An arginine on a helix near the end of the target chain offers a binder both a positive charge to pair with and a long stalk to lean on. The target is a 3'-5' exonuclease from Treponema, or one domain of it, and the binder is a nanobody. Structures and outcomes alike are computed, with each change judged from a predicted interface and nothing measured.

Target sequence: MKVLWCDTETTGLKPENSGAFQVAMLFKHGMDKTKVWQRLFFLNPLDEEKGILYHEEAYETHGVKKETIEGYAKAAEVMPKIASFFLEYGKGFTDEGKFEKMYFAGYNPLFDWQHLDELFKRYTEYKMSDFFEPKLLDVLEQVKRATAMGKLNTVNKKLTTVCKSLEIPLVNAHDAMGDIEATRELAIRLQRIGVPLVL

Starting nanobody: QVKLEESGGGLVQAGGSLRLSCAASGSISDLQFIGWFRQAPGKEREFVADISLEDGSTYYADSVKGRFTIYRDNYKNTVYLQMNSLKPEDTAVYYCNARTLFSTENYWGQGTQVTVSS

Backbone model:
Amino acid sequence: MKVLWCDTETTGLKPENSGAFQVAMLFKHGMDKTKVWQRLFFLNPLDEEKGILYHEEAYETHGVKKETIEGYAKAAEVMPKIASFFLEYGKGFTDEGKFEKMYFAGYNPLFDWQHLDELFKRYTEYKMSDFFEPKLLDVLEQVKRATAMGKLNTVNKKLTTVCKSLEIPLVNAHDAMGDIEATRELAIRLQRIGVPLVL
Amino acid sequence: QVKLEESGGGLVQAGGSLRLSCAASGSISDLQFIGWFRQAPGKEREFVADISLEDGSTYYADSVKGRFTIYRDNYKNTVYLQMNSLKPEDTAVYYCNARTLFSTENYWGQGTQVTVSS
Repeated sequence: MKVLWCDTETTGLKPENSGAFQVAMLFKHGMDKTKVWQRLFFLNPLDEEKGILYHEEAYETHGVKKETIEGYAKAAEVMPKIASFFLEYGKGFTDEGKFEKMYFAGYNPLFDWQHLDELFKRYTEYKMSDFFEPKLLDVLEQVKRATAMGKLNTVNKKLTTVCKSLEIPLVNAHDAMGDIEATRELAIRLQRIGVPLVL
Repeated sequence: QVKLEESGGGLVQAGGSLRLSCAASGSISDLQFIGWFRQAPGKEREFVADISLEDGSTYYADSVKGRFTIYRDNYKNTVYLQMNSLKPEDTAVYYCNARTLFSTENYWGQGTQVTVSS
């Protein structure tokens, strides 16, 4: 089973008028440490003619200024590279190099899926469903189930809050891979106490 | 398709020791945990211990902490439960269990009987 753990930073909440400017990915194939790949992409998704804007509310979330994002490589140049990456991993570790759809995982991963899907559709011949099974591996949903079962009790369901309650180290906000690793560790910890990631 | 084969059960006097083993085979690449549950007559199946196949970390039920030790071999396909200072209350059928992050597939062995006489 091939799982890609993903976290994005975006210029807004709605994928139709905003875009991902940072895409962090952890690819794992089973428990084999030699089959672990990490990727971090920065891109400029902004396109005034297409209505893809920087929404000021996003600054409150990530603290990255519009000018910084405008300095990144354009989404039209980066998205085909991400597509090639997904094709390579979909063919990797399979019999005869046959493409095999992956599973998309994260903390509320529908958000990341929708932003990436718009970028793929705009700048490539692909969409997210070409690379991934439709079933999302959602750690936020796992946290909600753990709360309903009385196995987790936190003031909110933010990743940082939940990780603190379980003493999971969460690396500095400057390490985008740290959030992905904390999300995955949270999924593992919840599975261990009887709250499965998949129903 | 994961197959689990337990061994090492038997009859032992209180204060004695036994070692259970569980050999895992088949499609094991996605397994996150291998461990044991136990079920005494008329009781629900309860967690005993597990080991993470990723980092080797162990987790124990409070009732067995300090008496039981779980570990794995060099091939990482066999897991052992060393049970020391056994009590009559430890009498149960012990089931090897394997779990993924993707929970709809819990794998179970056939069970091995452990009987602790006073």

Numbering runs sequentially along each chain, without an antibody scheme. The arginine is target R192, initially met by binder F33, D50, S57 and Y59, while CDR3 lies against target I188, Q191 and the chain's tail.

Q: What does S29N/R99L/T100R/S103G do to the starting nanobody?

A: The modelled interaction gets much weaker. Binder S29, T100 and S103 originally hydrogen-bond to target M31, Q191 and V198. The mutant cannot be placed reliably, so the fate of those bonds is unknown.

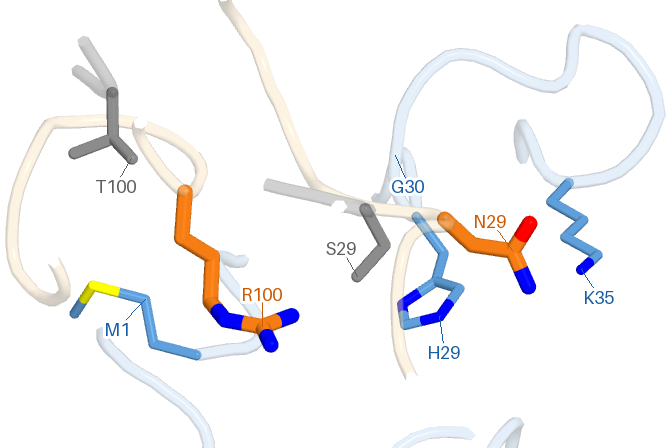
S29N and T100R near target M1, H29, G30 and K35, with old side chains gray, new ones orange and target residues blue. Dashes in these pictures mark polar contacts in a single prediction; the discussion ignores those that don't recur across predictions.

Q: How does F33V/S57W/R99W/T104Y fare?

A: It is predicted to be strongly deleterious, with no dependable pose. Shrinking binder F33 and enlarging S57 may disturb their hold on target R192, but neither is tested alone.

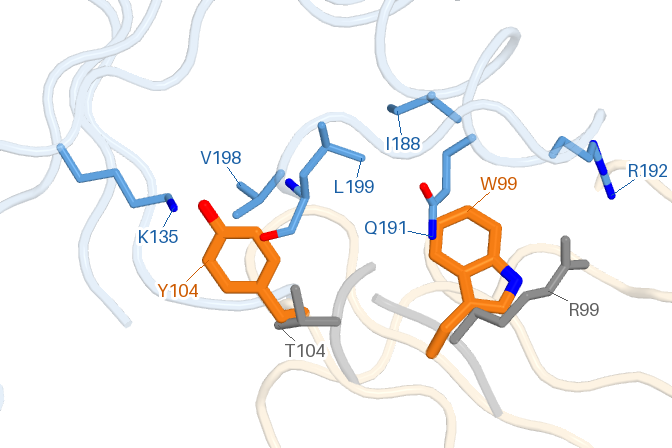
T104Y and R99W near target Q191, R192 and V198.

Q: What about S29D/S52F/R99Q/T100I?

A: This set is expected to hurt. Binder S29 and T100 bond to the target through backbone atoms, while S52 and R99 only graze it. With the new pose uncertain, the contacts do not explain the loss.

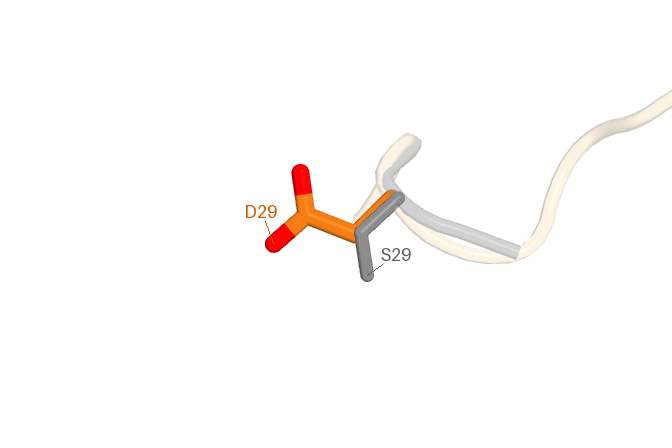
S29D, with no target residue close enough to draw.

Q: What comes of D30V/Y59W/T104W?

A: The modelled interaction gets weaker, so the start remains the best design so far. Binder Y59 rests on target R192, and binder T104 on target V198. Tryptophans may fit poorly there, though no clear pose emerges.

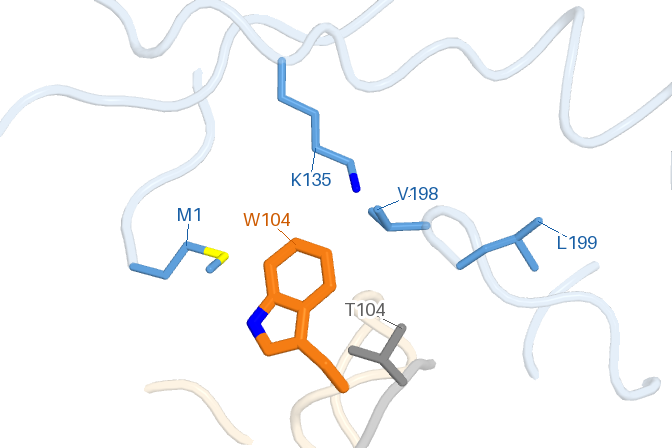
T104W near target M1, K135, V198 and L199.

Q: And S52F/S57D/Y59L/T100I?

A: It is predicted to be beneficial, and all four substitutions carry forward. Binder D57 forms a salt bridge with target R192 where serine hydrogen-bonded, a natural match of charges. Binder L59 covers target R189 as well as R192, F52 reaches target M31, and I100 keeps the backbone bond to target Q191. The pose shifts, bringing framework F37 onto target I193 and G194 and framework F47 onto target R192, while binder E54 loses its salt bridge to target R184. No single substitution can take the credit.

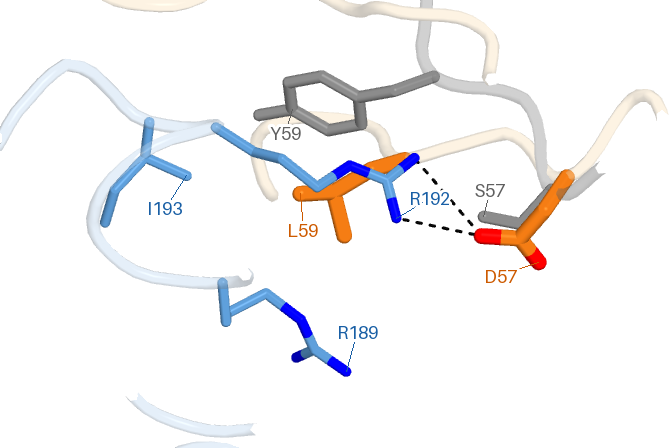
Y59L and S57D near target R189, R192 and I193.

Q: How does Q32M/F33L/F52L/F102R compare?

A: It is expected to hurt badly. Binder F102 sits among target W5, A187, I188 and L197, a nonpolar pocket that probably suits a charged arginine poorly. The mutant's placement is unresolved, and the other substitutions may contribute.

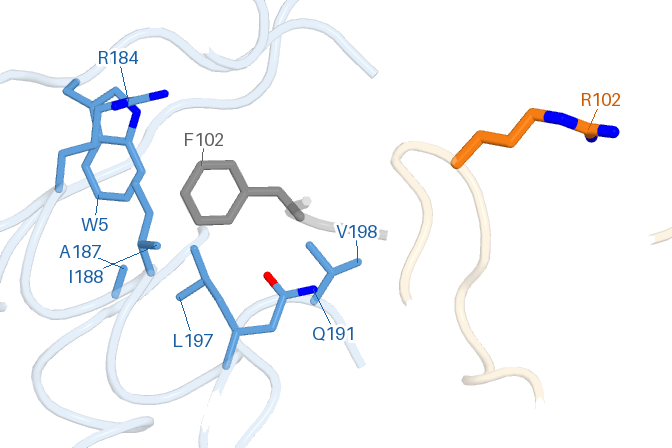
F102R near target W5, A187, I188 and L197.

Q: What happens with T58I/L59M/I100L/F102T?

A: The modelled interaction weakens sharply, leaving no trustworthy pose. A small, polar threonine would probably underfill the pocket that holds binder F102, although the packing of binder L59 on target R189 and R192 is also at stake.

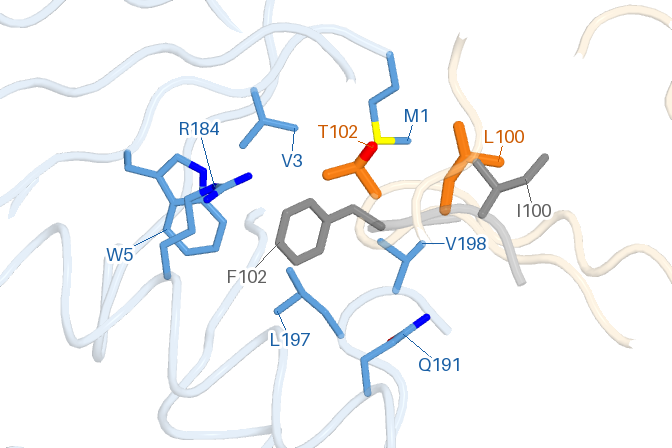
F102T and I100L near target V3, W5, Q191 and L197.

Q: What is the effect of F33Y/R99Q/S103T/N106S?

A: The prediction is strongly deleterious. Beforehand, binder F33 and R99 both lean on target R192, while binder S103 and N106 make little or no contact. Without a reliable pose, the cause is unclear.

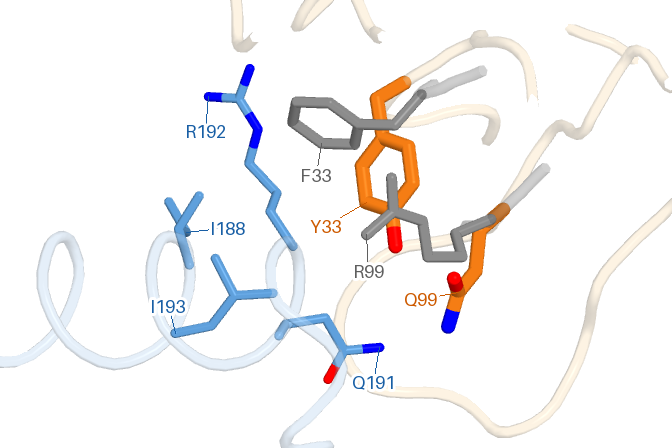
R99Q and F33Y near target I188, Q191 and R192.

Q: What does R99Q do alone?

A: The modelled interaction gets stronger, and the substitution is kept. The binder's arginine bonded to the backbone of target Q191 and R192. Glutamine concentrates on Q191, lying against it and bonding to both its backbone and side chain, while binder F33 gains contact with target I188. Removing a positive charge beside target R192 may also help. The previous mutant's loss therefore seems to involve its other substitutions.

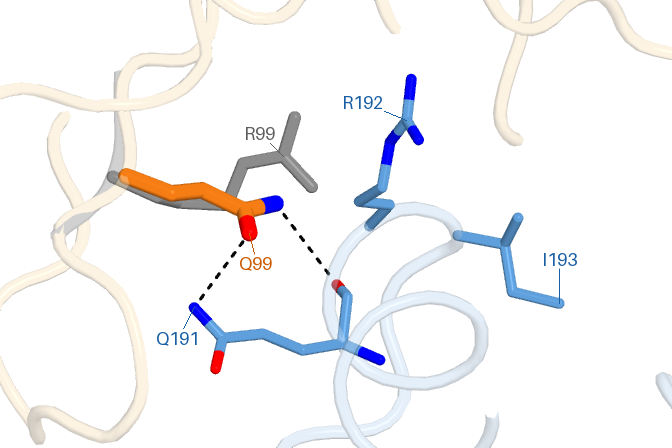
R99Q near target Q191, R192 and I193.

Q: How about G56N?

A: It is predicted to be neutral and is not kept. Neither residue makes lasting contact from this CDR2 position, though binder F33 slips off target I188.

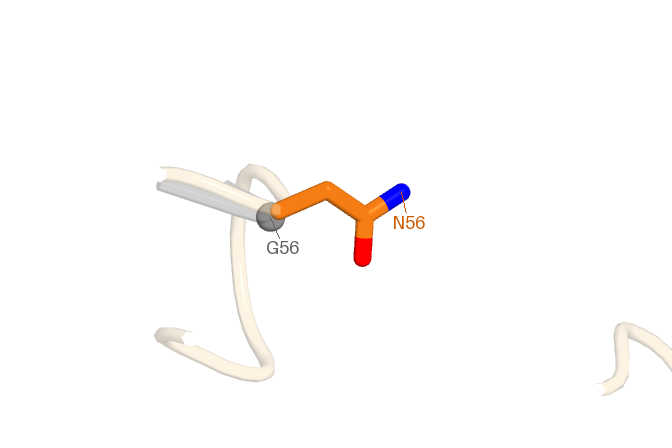
G56N, with no target residue within drawing range.

Q: How does Q99W fare?

A: It is expected to hurt. Tryptophan lies against target Q191 and R192 but gives up glutamine's hydrogen bonds, and the backbones of binder I100 and F102 lose theirs to Q191 too. Bulk appears to be a poor replacement for this polar network.

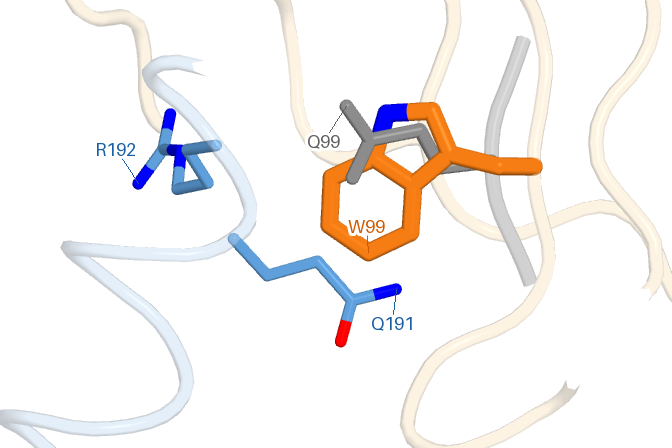
Q99W near target Q191 and R192.

Q: What follows from F52Y/D57T/L59R?

A: The modelled interaction becomes far weaker. The mutant removes the salt bridge from binder D57 and puts a positive charge where leucine touched target R189 and R192. Repulsion is plausible, though there is no firm pose to confirm it.

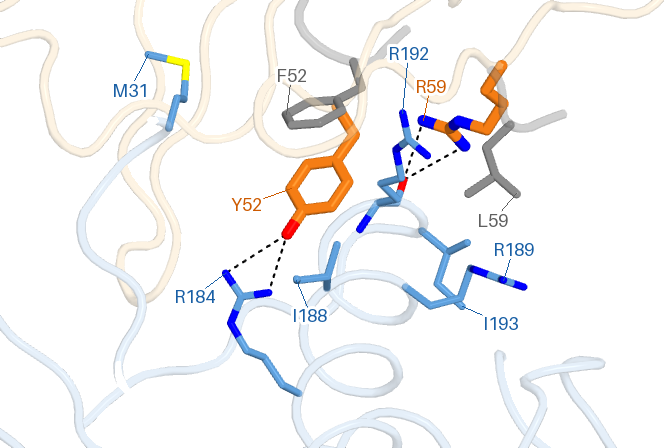
L59R and F52Y near target M31, R189 and R192.

Q: What does I28T/Q32E/F33I do in CDR1?

A: It is expected to help, and it becomes the best design so far. Binder T28 makes no steady contact, while E32 and I33 merely brush the target, giving up their predecessors' packing on target M31, I188 and R192. Binder F52 moves from target M31 onto I188 and R192, and binder S29 gains a backbone bond to target K33. Binder Q99 retains only its bond to the side chain of target Q191. The smaller isoleucine may make room for F52, but no mutant isolates it.

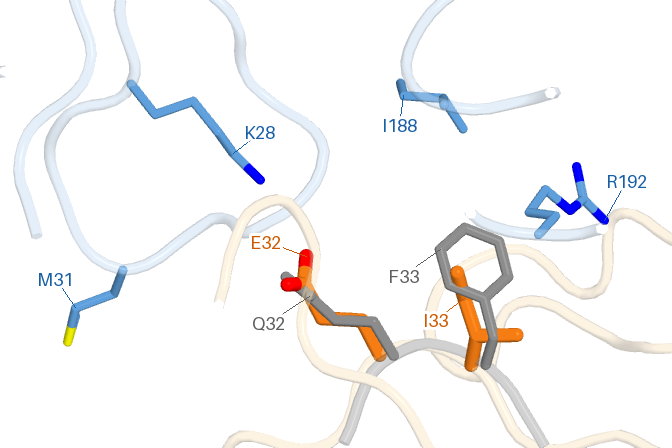
F33I and Q32E near target K28, M31, I188 and R192.

Q: And I33W/L101Y/F102V?

A: This is predicted to be highly deleterious, and the pose is uncertain. Valine may underfill the pocket of binder F102, while the larger rings may crowd target I188 and R192, which binder L101 and F52 cover.

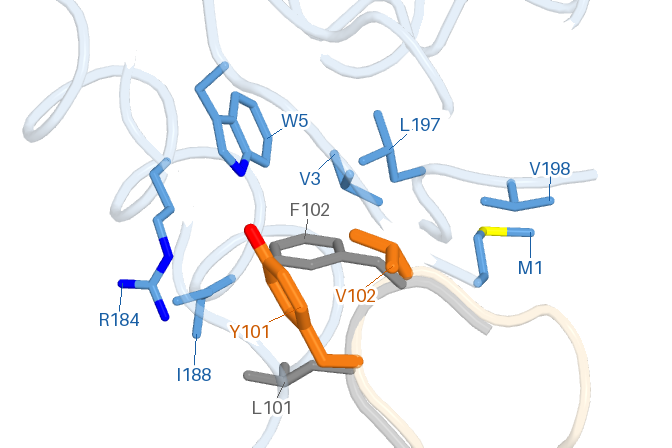
F102V and L101Y near target W5, I188 and L197.

Q: What results from L31W/L59D/Q99N/F102W?

A: The modelled interaction gets much weaker. Aspartate might seem suited to target R189 and R192, but it sacrifices the nonpolar surface of binder L59. Asparagine may fall short of target Q191, and tryptophan may overfill the pocket. No reliable structure separates these possibilities.

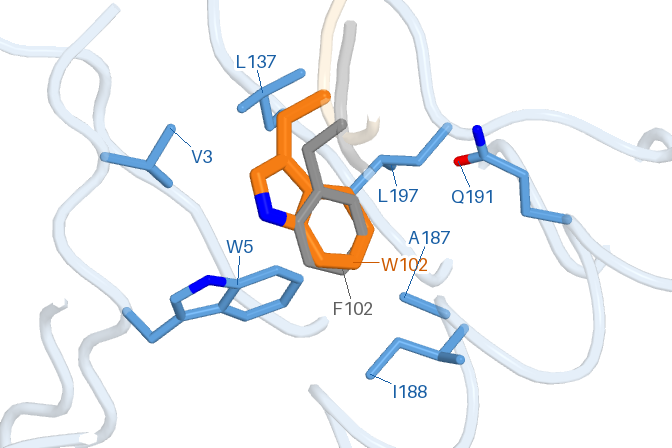
F102W near target V3, W5, L137 and L197.

Q: How does S29Y/D57Q/L59W/S103M compare?

A: It is expected to hurt greatly. Neutral glutamine cannot keep the salt bridge between binder D57 and target R192, and tryptophan may be too large to replace binder L59. Both explanations are tentative, as the mutant has no settled pose.

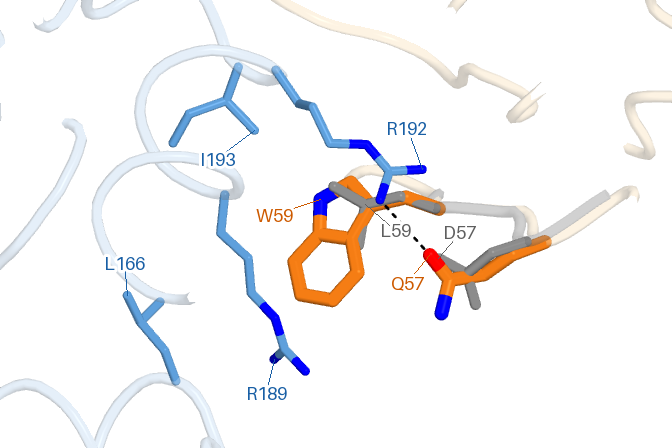
L59W and D57Q near target R189, R192 and I193.

Q: What does F102I do alone?

A: It is predicted to be strongly deleterious. Isoleucine still touches target W5 and L197, adds V3 and keeps the backbone bond to Q191, but loses the ring's contacts with target R184, A187 and I188. Binder F52 also leaves target I188, and binder D57 loses its backbone bond to target R192. Being nonpolar is apparently not enough: the ring seems to span the pocket from strand to helix.

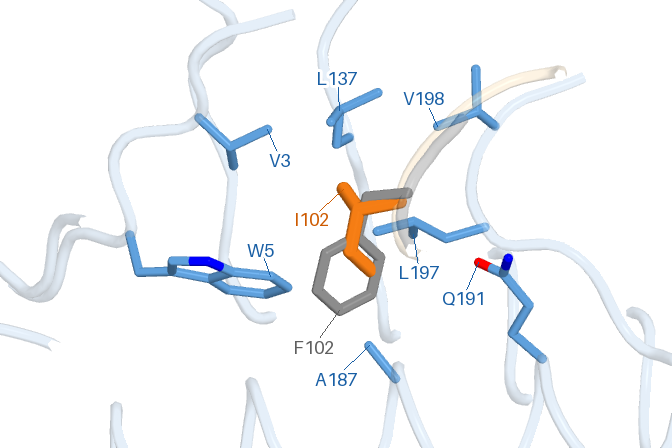
F102I near target V3, W5, A187 and L197.

The overall best design carries I28T/Q32E/F33I/S52F/S57D/Y59L/R99Q/T100I, and its modelled interaction is far stronger than the starting nanobody's.

Final nanobody: QVKLEESGGGLVQAGGSLRLSCAASGSTSDLEIIGWFRQAPGKEREFVADIFLEDGDTLYADSVKGRFTIYRDNYKNTVYLQMNSLKPEDTAVYYCNAQILFSTENYWGQGTQVTVSS

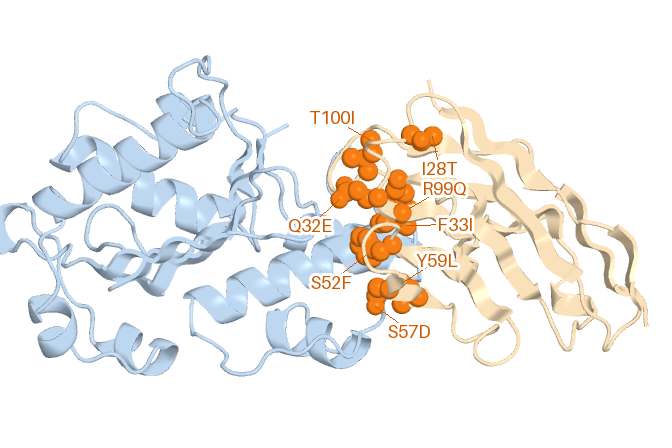
The final complex, with the target pale blue, the binder pale orange and side chains that differ from the start as orange spheres.

Against this target, the predictions favor phenylalanine at binder position 102, between target W5, L197 and the helix bearing I188, and glutamine at 99, joining the CDR3 backbone in bonding to target Q191. Single substitutions support both. On evidence from combined changes and contacts, they also favor surrounding target R192 with the binder's acidic D50 and D57 and nonpolar F47, F52 and L59, while binder L101 covers target I188. They disfavor replacing F102 or putting tryptophan at 99 and, less certainly, removing the charge at 57 or placing a charged or very bulky side chain at 59.